The binder covered a mixed surface of a CoA-binding domain-containing protein: a helix bearing tyrosines, nonpolar side chains and glutamates, the polar loop leading into it, a proline-containing loop, and a short, partly hydrophobic helix near the end of the chain. It was an 86-residue helical minibinder that met this surface mainly through its first two helices.

Target sequence: MKNTVIIGATTNTSRYAYIAAEMLFENKIPFTPVGIKKGSVFGKEILDLNDKPIIDDVDTITLYIGPRHQPEWYDYLISLKPKRIIFNPGTENIDLAKLAQENNIETVNACTLVMISTKQY

Starting binder sequence: DEEEEDEDEERASRRFRRLTRLILKILRLAFKHADPEERRRIIQRFSRLMARVEASDDYEEIFRNLRRFLRYLEESYERALRRQLQ

Structure prediction before any mutation:
């Protein structure tokens, strides 16, 4: 199962995280939206990041939170045991990337929208 | 007026999403036909566009940047097609 976790999910249609959820949905890629915003995206309720929700079988974490907001979530993100973490533009974080690599998690500095659009997801 | 401002925001948001989706469709075509160096340029330019868009709260500036990038993609695709016809 290639379940994707969106960290920084939002119902704000002017954000790339929203478009990412839309494209995951349209391409039938299973995903779990997680963030601090309330609401639902494409039939899935946004889980509250502050609850550190337990999510099984995570293949990919796609990050849409800035690096200054990432440190308090390092342990949580690693605990999800994803196969990879995608750092979308503006979210790059060398400290989290090193921690992820130390835990056998692939790190990718890339745009999720482009990866899906070019069949590289 | 709060309702008028909300409607303008929704209209701008729909246009932003529609234009972004068009860009991604054309990007897929340009990327498919691009050599590795052009593929890297496409990715780099789109990444810079995304960063600029996310940092801006001025929809007119955002749309100007989106349209400029769309023009770049069209030119990239045209260059790739010209090479295939040689």
């Amino acid at each position: 199962m290639k379940n994707t976790v969106i960290i920084g999910a939002t119902t704000n249609t002017s954000r790339y995280a929203y478009i990412a959820a839309e494209m995951l949905f349209e391409n039938k890629i299973p995903f779990t939206p997680v963030g601090i915003k309330k609401g639902s995206v494409f039939g899935k309720e946004i889980l509250d990041l502050n609850d550190k929700p337990i999510i099984d079988d995570v293949d990919t974490i796609t990050l849409y939170i800035g690096p200054r907001h990432q440190p308090e979530w390092y342990d949580y993100l690693i605990s999800l045991k994803p196969k990879r973490i995608i750092f979308n533009p503006g979210t790059e974080n060398i400290d989290l990337a090193k921690l992820a690599q130390e835990n056998n998690i692939e790190t990718v500095n890339a745009c999720t929208l482009v990866m899906i659009s070019t069949k590289q997801y | 007026d709060e309702e008028e401002e909300d409607e303008d925001e929704e209209r701008a948001s729909r246009r932003f999403r529609r234009l972004t989706r068009l860009i991604l469709k054309i990007l897929r075509l340009a990327f498919k036909h691009a050599d590795p160096e052009e593929r890297r340029r496409i990715i780099q330019r789109f990444s810079r566009l995304m960063a600029r868009v996310e940092a801006s709260d001025d929809y007119e500036e955002i749309f100007r940047n989106l349209r400029r990038f769309l023009r770049y993609l069209e030119e990239s695709y045209e260059r790739a097609l010209r090479r295939q016809l040689q």

All structures and changes in binding described here were computed, and none was checked by experiment. Each step made one or two substitutions in the working design, the best binder up to that point.

## Step 1: F31→L and S47→H

Binder F31, in helix 1, rested against target T118 and Q120, while binder S47, in helix 2, touched target P89. Think of F31→L with S47→H as a predicted downgrade to binding. The variant could not be placed reliably on the target. Leucine may have covered less surface, or histidine may have crowded the proline loop, but their effects were not separated. Neither was kept.

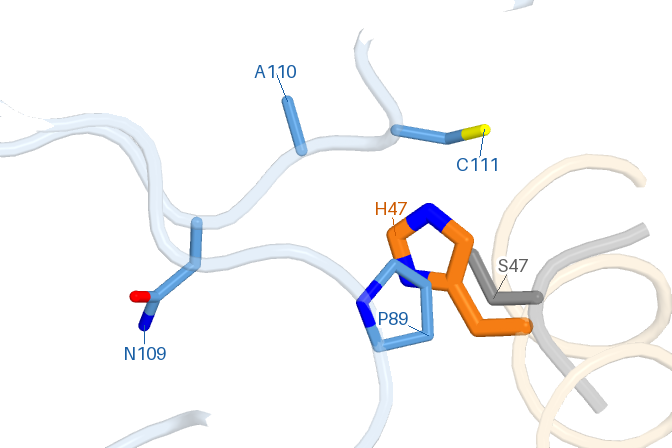
S47→H beside target P89, N109, A110 and C111, with the old side chain in gray, the new one in orange and target residues in blue. Here and below, any dashes link polar atoms that lie close in one sampled model; the description keeps to bonds found in a majority of the models.

## Step 2: F16→D and M50→D

Binder F16 lay against target S14 and Y16, and binder M50 against target Y16, P89 and C111. After both became aspartate, the binder showed a large loss in predicted affinity relative to the working design. No dependable bound structure emerged, and the pair was dropped. Burying two negative charges around the target's tyrosine probably cost too much lost hydration.

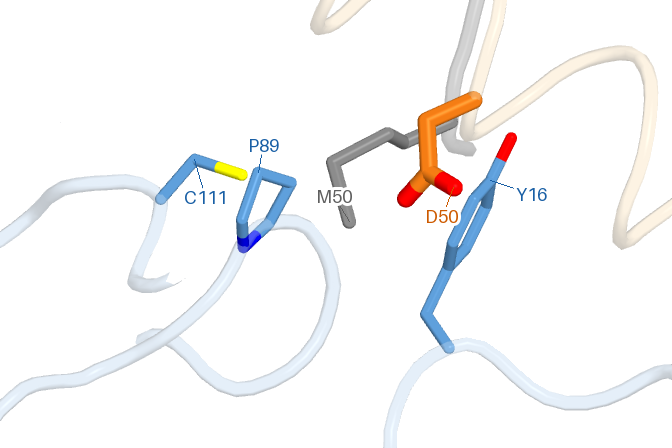
M50→D, laid onto the earlier design's pose, with target Y16, P89 and C111.

## Step 3: R28→L and M50→W

Binder R28 touched target S117, close to the like charge of K119, while binder M50 sat among target Y16, P89 and C111. Following R28→L and M50→W, the binder was predicted to bind far more weakly. Its position on the target was uncertain. Tryptophan may have been too bulky, though losing the arginine could also have mattered. Both were discarded.

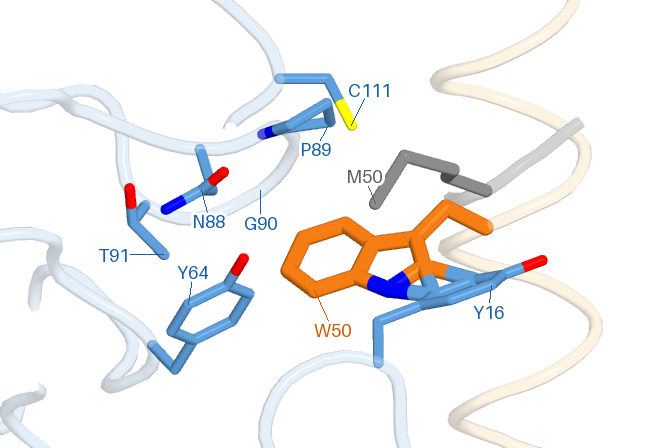
M50→W among target Y16, Y64, P89, C111 and their neighbors.

## Step 4: M50→Q

Binder M50, in contact with target Y16, P89 and C111, was now changed alone. Think of M50→Q as an upgrade to modelled binding. Glutamine kept the contacts with Y16 and P89 but not C111, and binder F46 gained packing against target Y16. A neutral amide of roughly methionine's length may suit this partly polar spot. Q50 entered the working design.

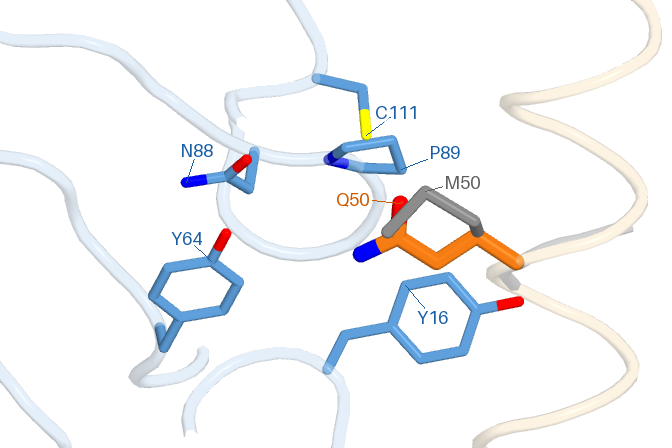
M50→Q with target Y16, Y64, N88, P89 and C111.

## Step 5: S13→A and R17→S

In helix 1, binder S13 hydrogen-bonded to target T13 and S14. Binder R17 also bonded to target T13 and lay along T13, Y18 and I19. After S13→A and R17→S, computed affinity fell below that of the working design. The alanine only grazed target T13, and the new serine only grazed target E22. Lost hydrogen bonds and packing probably explained the decline, and the pair was set aside.

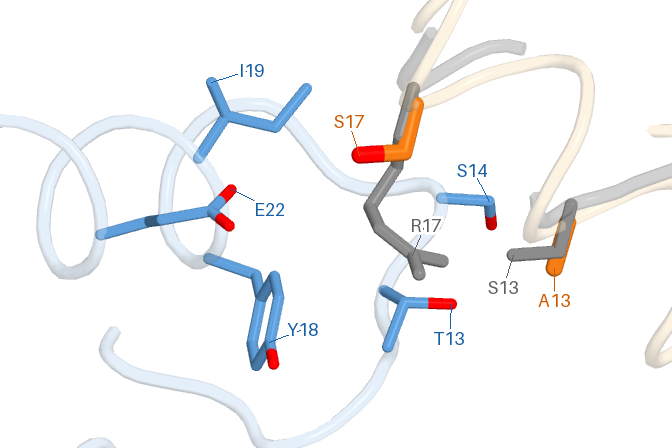
R17→S and S13→A opposite target T13, S14, Y18, I19 and E22.

## Step 6: E54→S and D57→P

Binder E54, in helix 2, leaned on target Y16 and hydrogen-bonded to its backbone. Binder D57, in a loop, made no lasting target contact. Following E54→S and D57→P, predicted binding was weaker, so neither was retained. Serine just brushed target R15 and Y16, proline found no steady partner, and binder F46 lost its tyrosine contact. Serine was probably too short for the backbone bond, although proline may also have strained the loop.

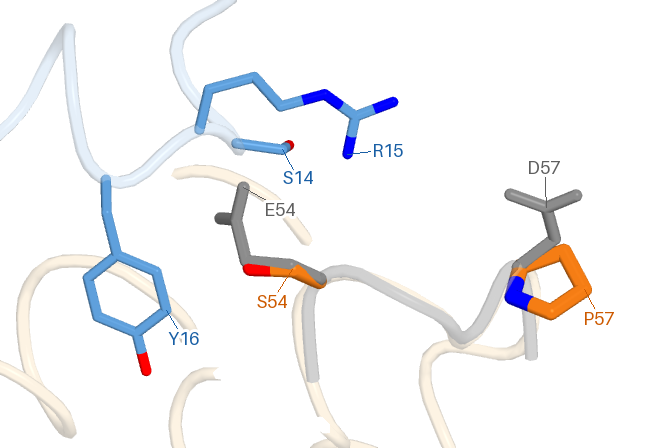
E54→S and D57→P with target S14, R15 and Y16.

## Step 7: L66→A

Binder L66, in helix 3, made only glancing contact with target Y16. Think of L66→A as a computed downgrade to binding. Alanine had no steady target contact, and two hydrogen bonds disappeared elsewhere: binder S13 to target S14, and binder R17 to target T13. The leucine, which stayed, may brace the helices that face the target.

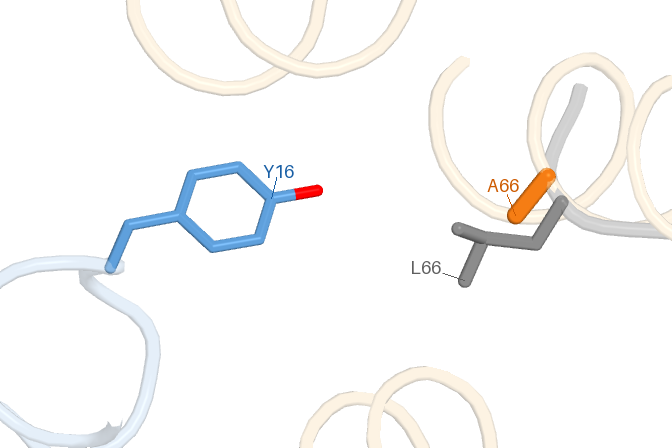
L66→A with target Y16.

## Step 8: V53→T

Binder V53, in helix 2, sat against target Y16. After V53→T, the binder showed a predicted gain in affinity over the working design. Threonine kept that contact, while binder F46 lost its own with the same tyrosine, so the contacts did not explain the gain. A hydroxyl on a valine-shaped side chain may suit a partly exposed position. T53 was carried forward.

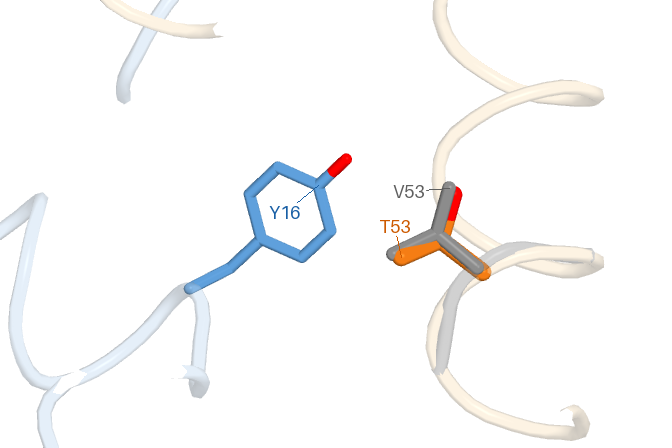
V53→T beside target Y16.

## Step 9: R21→I

Binder R21, in helix 1, formed salt bridges with target E22 and E26 and lay against M23. Following R21→I, the binder was expected to bind much more weakly. Isoleucine scarcely reached target I19 and E22. Binder R17 traded its hydrogen bond to target T13 for a salt bridge with E22, apparently a poor replacement for an arginine spanning both glutamates. R21 was retained.

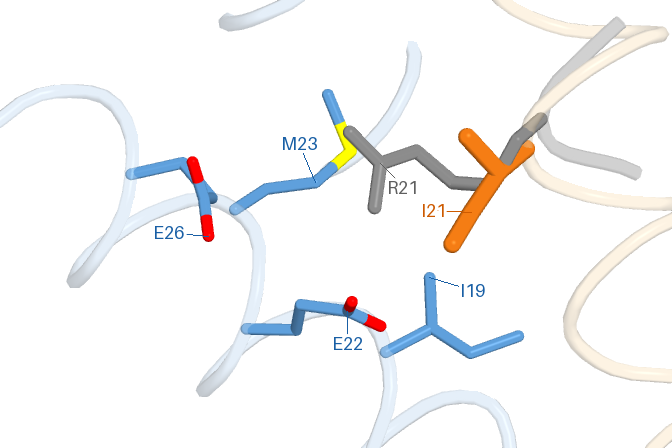
R21→I facing target I19, E22, M23 and E26.

## Step 10: Q50→M

Binder Q50, resting on target Y16 and P89, was returned to methionine, this time with binder T53 present. Think of Q50→M as a large downgrade to predicted binding. Methionine kept both contacts and regained target C111, so lost contacts were not the explanation. The result agreed with step 4 in suggesting a preference for the polar amide, and Q50 stayed.

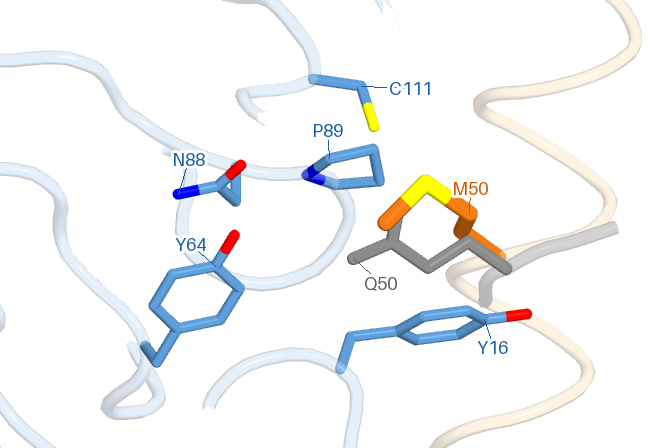
Q50→M with target Y16, Y64, N88, P89 and C111.

## Step 11: Q50→R

Arginine next replaced binder Q50, against target Y16 and P89. After Q50→R, modelled affinity dropped far below that of the working design. No trustworthy bound arrangement was found, and the substitution was rejected. Extra length and a positive charge were probably hard to accommodate between the tyrosine and the proline loop.

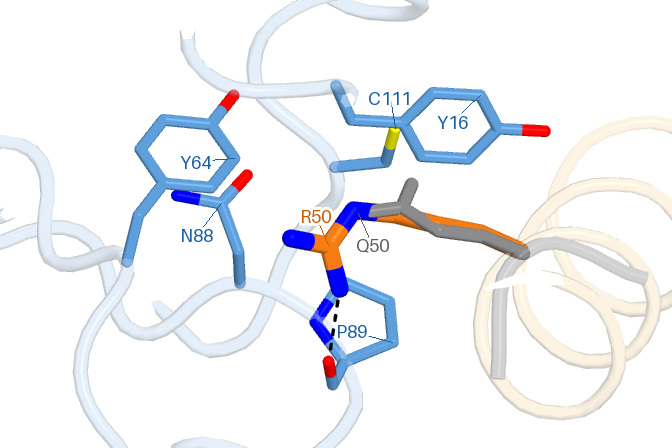
Q50→R among target Y16, Y64, N88, P89 and C111.

## Step 12: R28→I

Binder R28, in helix 1, touched target S117 and sat near the positively charged K119. Following R28→I, predicted binding was much weaker, despite the removal of a possible repulsion. Isoleucine still met target S117, but binder L24 lost that residue and binder F31 lost target T118. A new salt bridge from binder D57 to target R15 and packing of binder Y59 on target S14 suggested that the binder had tilted toward the other end of the site. R28 was kept.

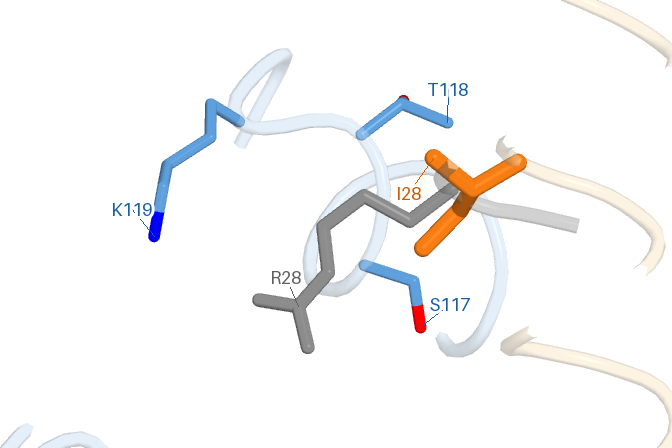
R28→I near target S117, T118 and K119.

## Step 13: I43→V

Binder I43, in helix 2, lightly touched target V114. Think of I43→V as a predicted upgrade to binding. Valine touched V114 just as lightly, but binder F46 regained target Y16 and binder S13 bonded to the backbone of target S14. Binder R17 left target T13 for a salt bridge with E22. Trimming one carbon may have let the helices settle differently. V43 joined the working design.

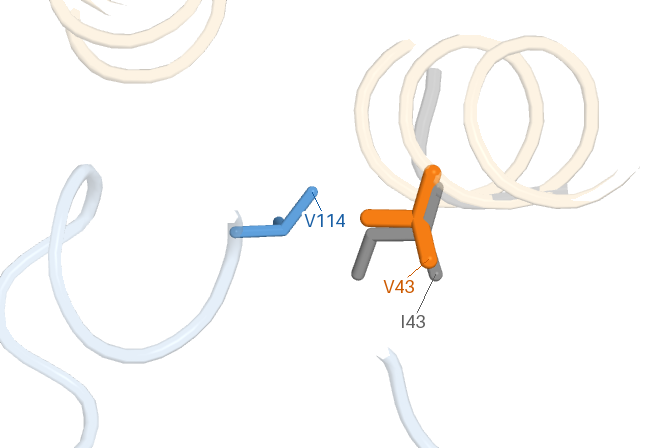
I43→V beside target V114.

## Step 14: L24→Q

Binder L24, in helix 1, nestled among target M23, L113 and S117. After L24→Q, the binder showed a large computed loss in affinity relative to the working design. The variant had no reliable placement and was dropped. This largely hydrophobic patch probably offered an amide too few hydrogen-bond partners to repay its burial.

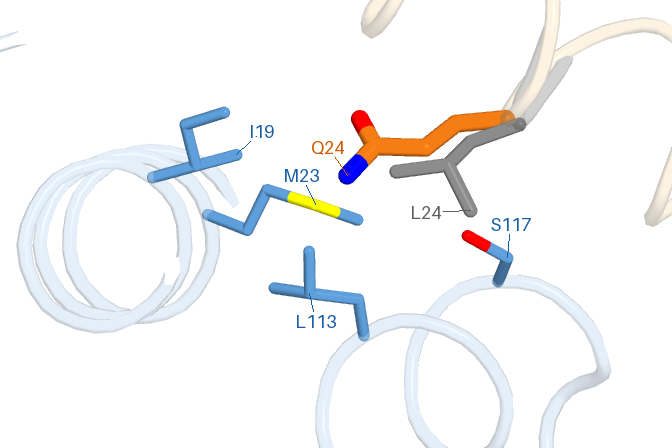
L24→Q, laid onto the earlier design's pose, with target I19, M23, L113 and S117.

## Step 15: E54→Q

Binder E54 made a salt bridge and a backbone hydrogen bond with target R15. It also lay against target Y16 and bonded to its backbone. Following E54→Q, the binder was predicted to bind more weakly. Glutamine hydrogen-bonded to R15 and still touched Y16, but the salt bridge and the bond to the tyrosine's backbone were gone, as was binder F46's contact with that tyrosine. With size nearly unchanged, the carboxylate itself seemed to matter. E54 remained.

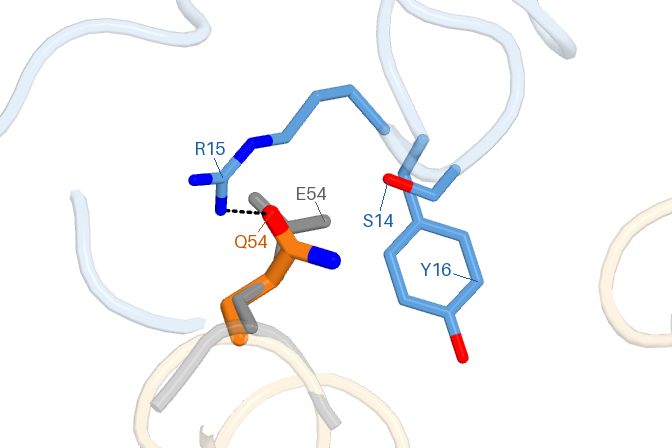
E54→Q with target S14, R15 and Y16.

## Step 16: S13→A and A51→V

Binder S13 hydrogen-bonded to target T13 and the backbone of S14. Binder A51, in helix 2, had no stable target contact. Think of S13→A with A51→V as an upgrade to computed binding, and both were kept. Alanine only skimmed target T13 and S14, but valine reached target P89 and binder R17 regained packing on target T13. The added nonpolar contact may have outweighed the lost hydrogen bonds, though neither substitution was tested alone.

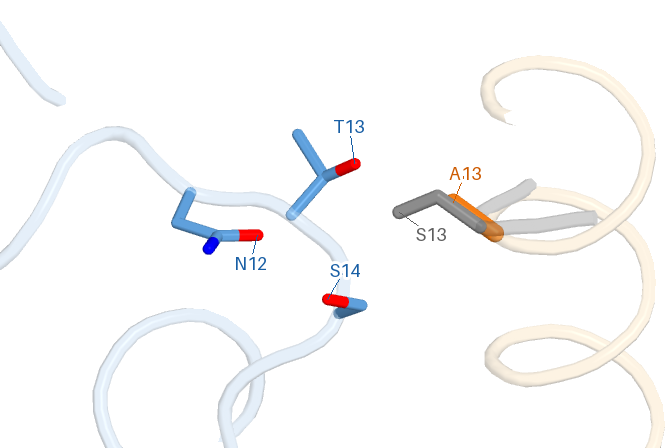
S13→A beside target N12, T13 and S14.

## The resulting design and what the target favored

The best design carried S13→A, I43→V, M50→Q, A51→V and V53→T. It was predicted to bind far better than the starting binder, with a confidently modelled interface.

Final binder sequence: DEEEEDEDEERAARRFRRLTRLILKILRLAFKHADPEERRRIVQRFSRLQVRTEASDDYEEIFRNLRRFLRYLEESYERALRRQLQ

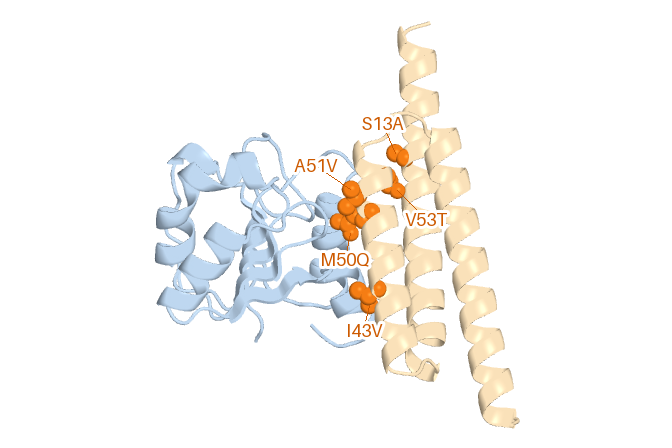
The whole final complex, with the target in pale blue, the binder in pale orange and side chains that differ from the start as orange spheres.

The predictions favored surrounding target Y16 with aromatic side chains at binder positions 16 and 46, neutral polar glutamine at 50 and threonine at 53, and a glutamate at 54 that reached the target's backbone. Binder S47, Q50 and V51 covered target P89. On helix 1, they favored arginine at 21 for target E22 and E26, leucine at 24 for target M23 and L113, and arginine at 28 despite the nearby lysine. Binder R17 and F31 extended the contact at either end, while valine at 43 and leucine at 66 seemed to help indirectly.

The predictions disfavored methionine or arginine at binder position 50, isoleucine at 21 or 28, glutamine at 24 or 54, and alanine at 66. Aspartate at 16 or 50, tryptophan at 50 and serine at 17 or 54 also fared poorly, although each was tried only alongside another substitution.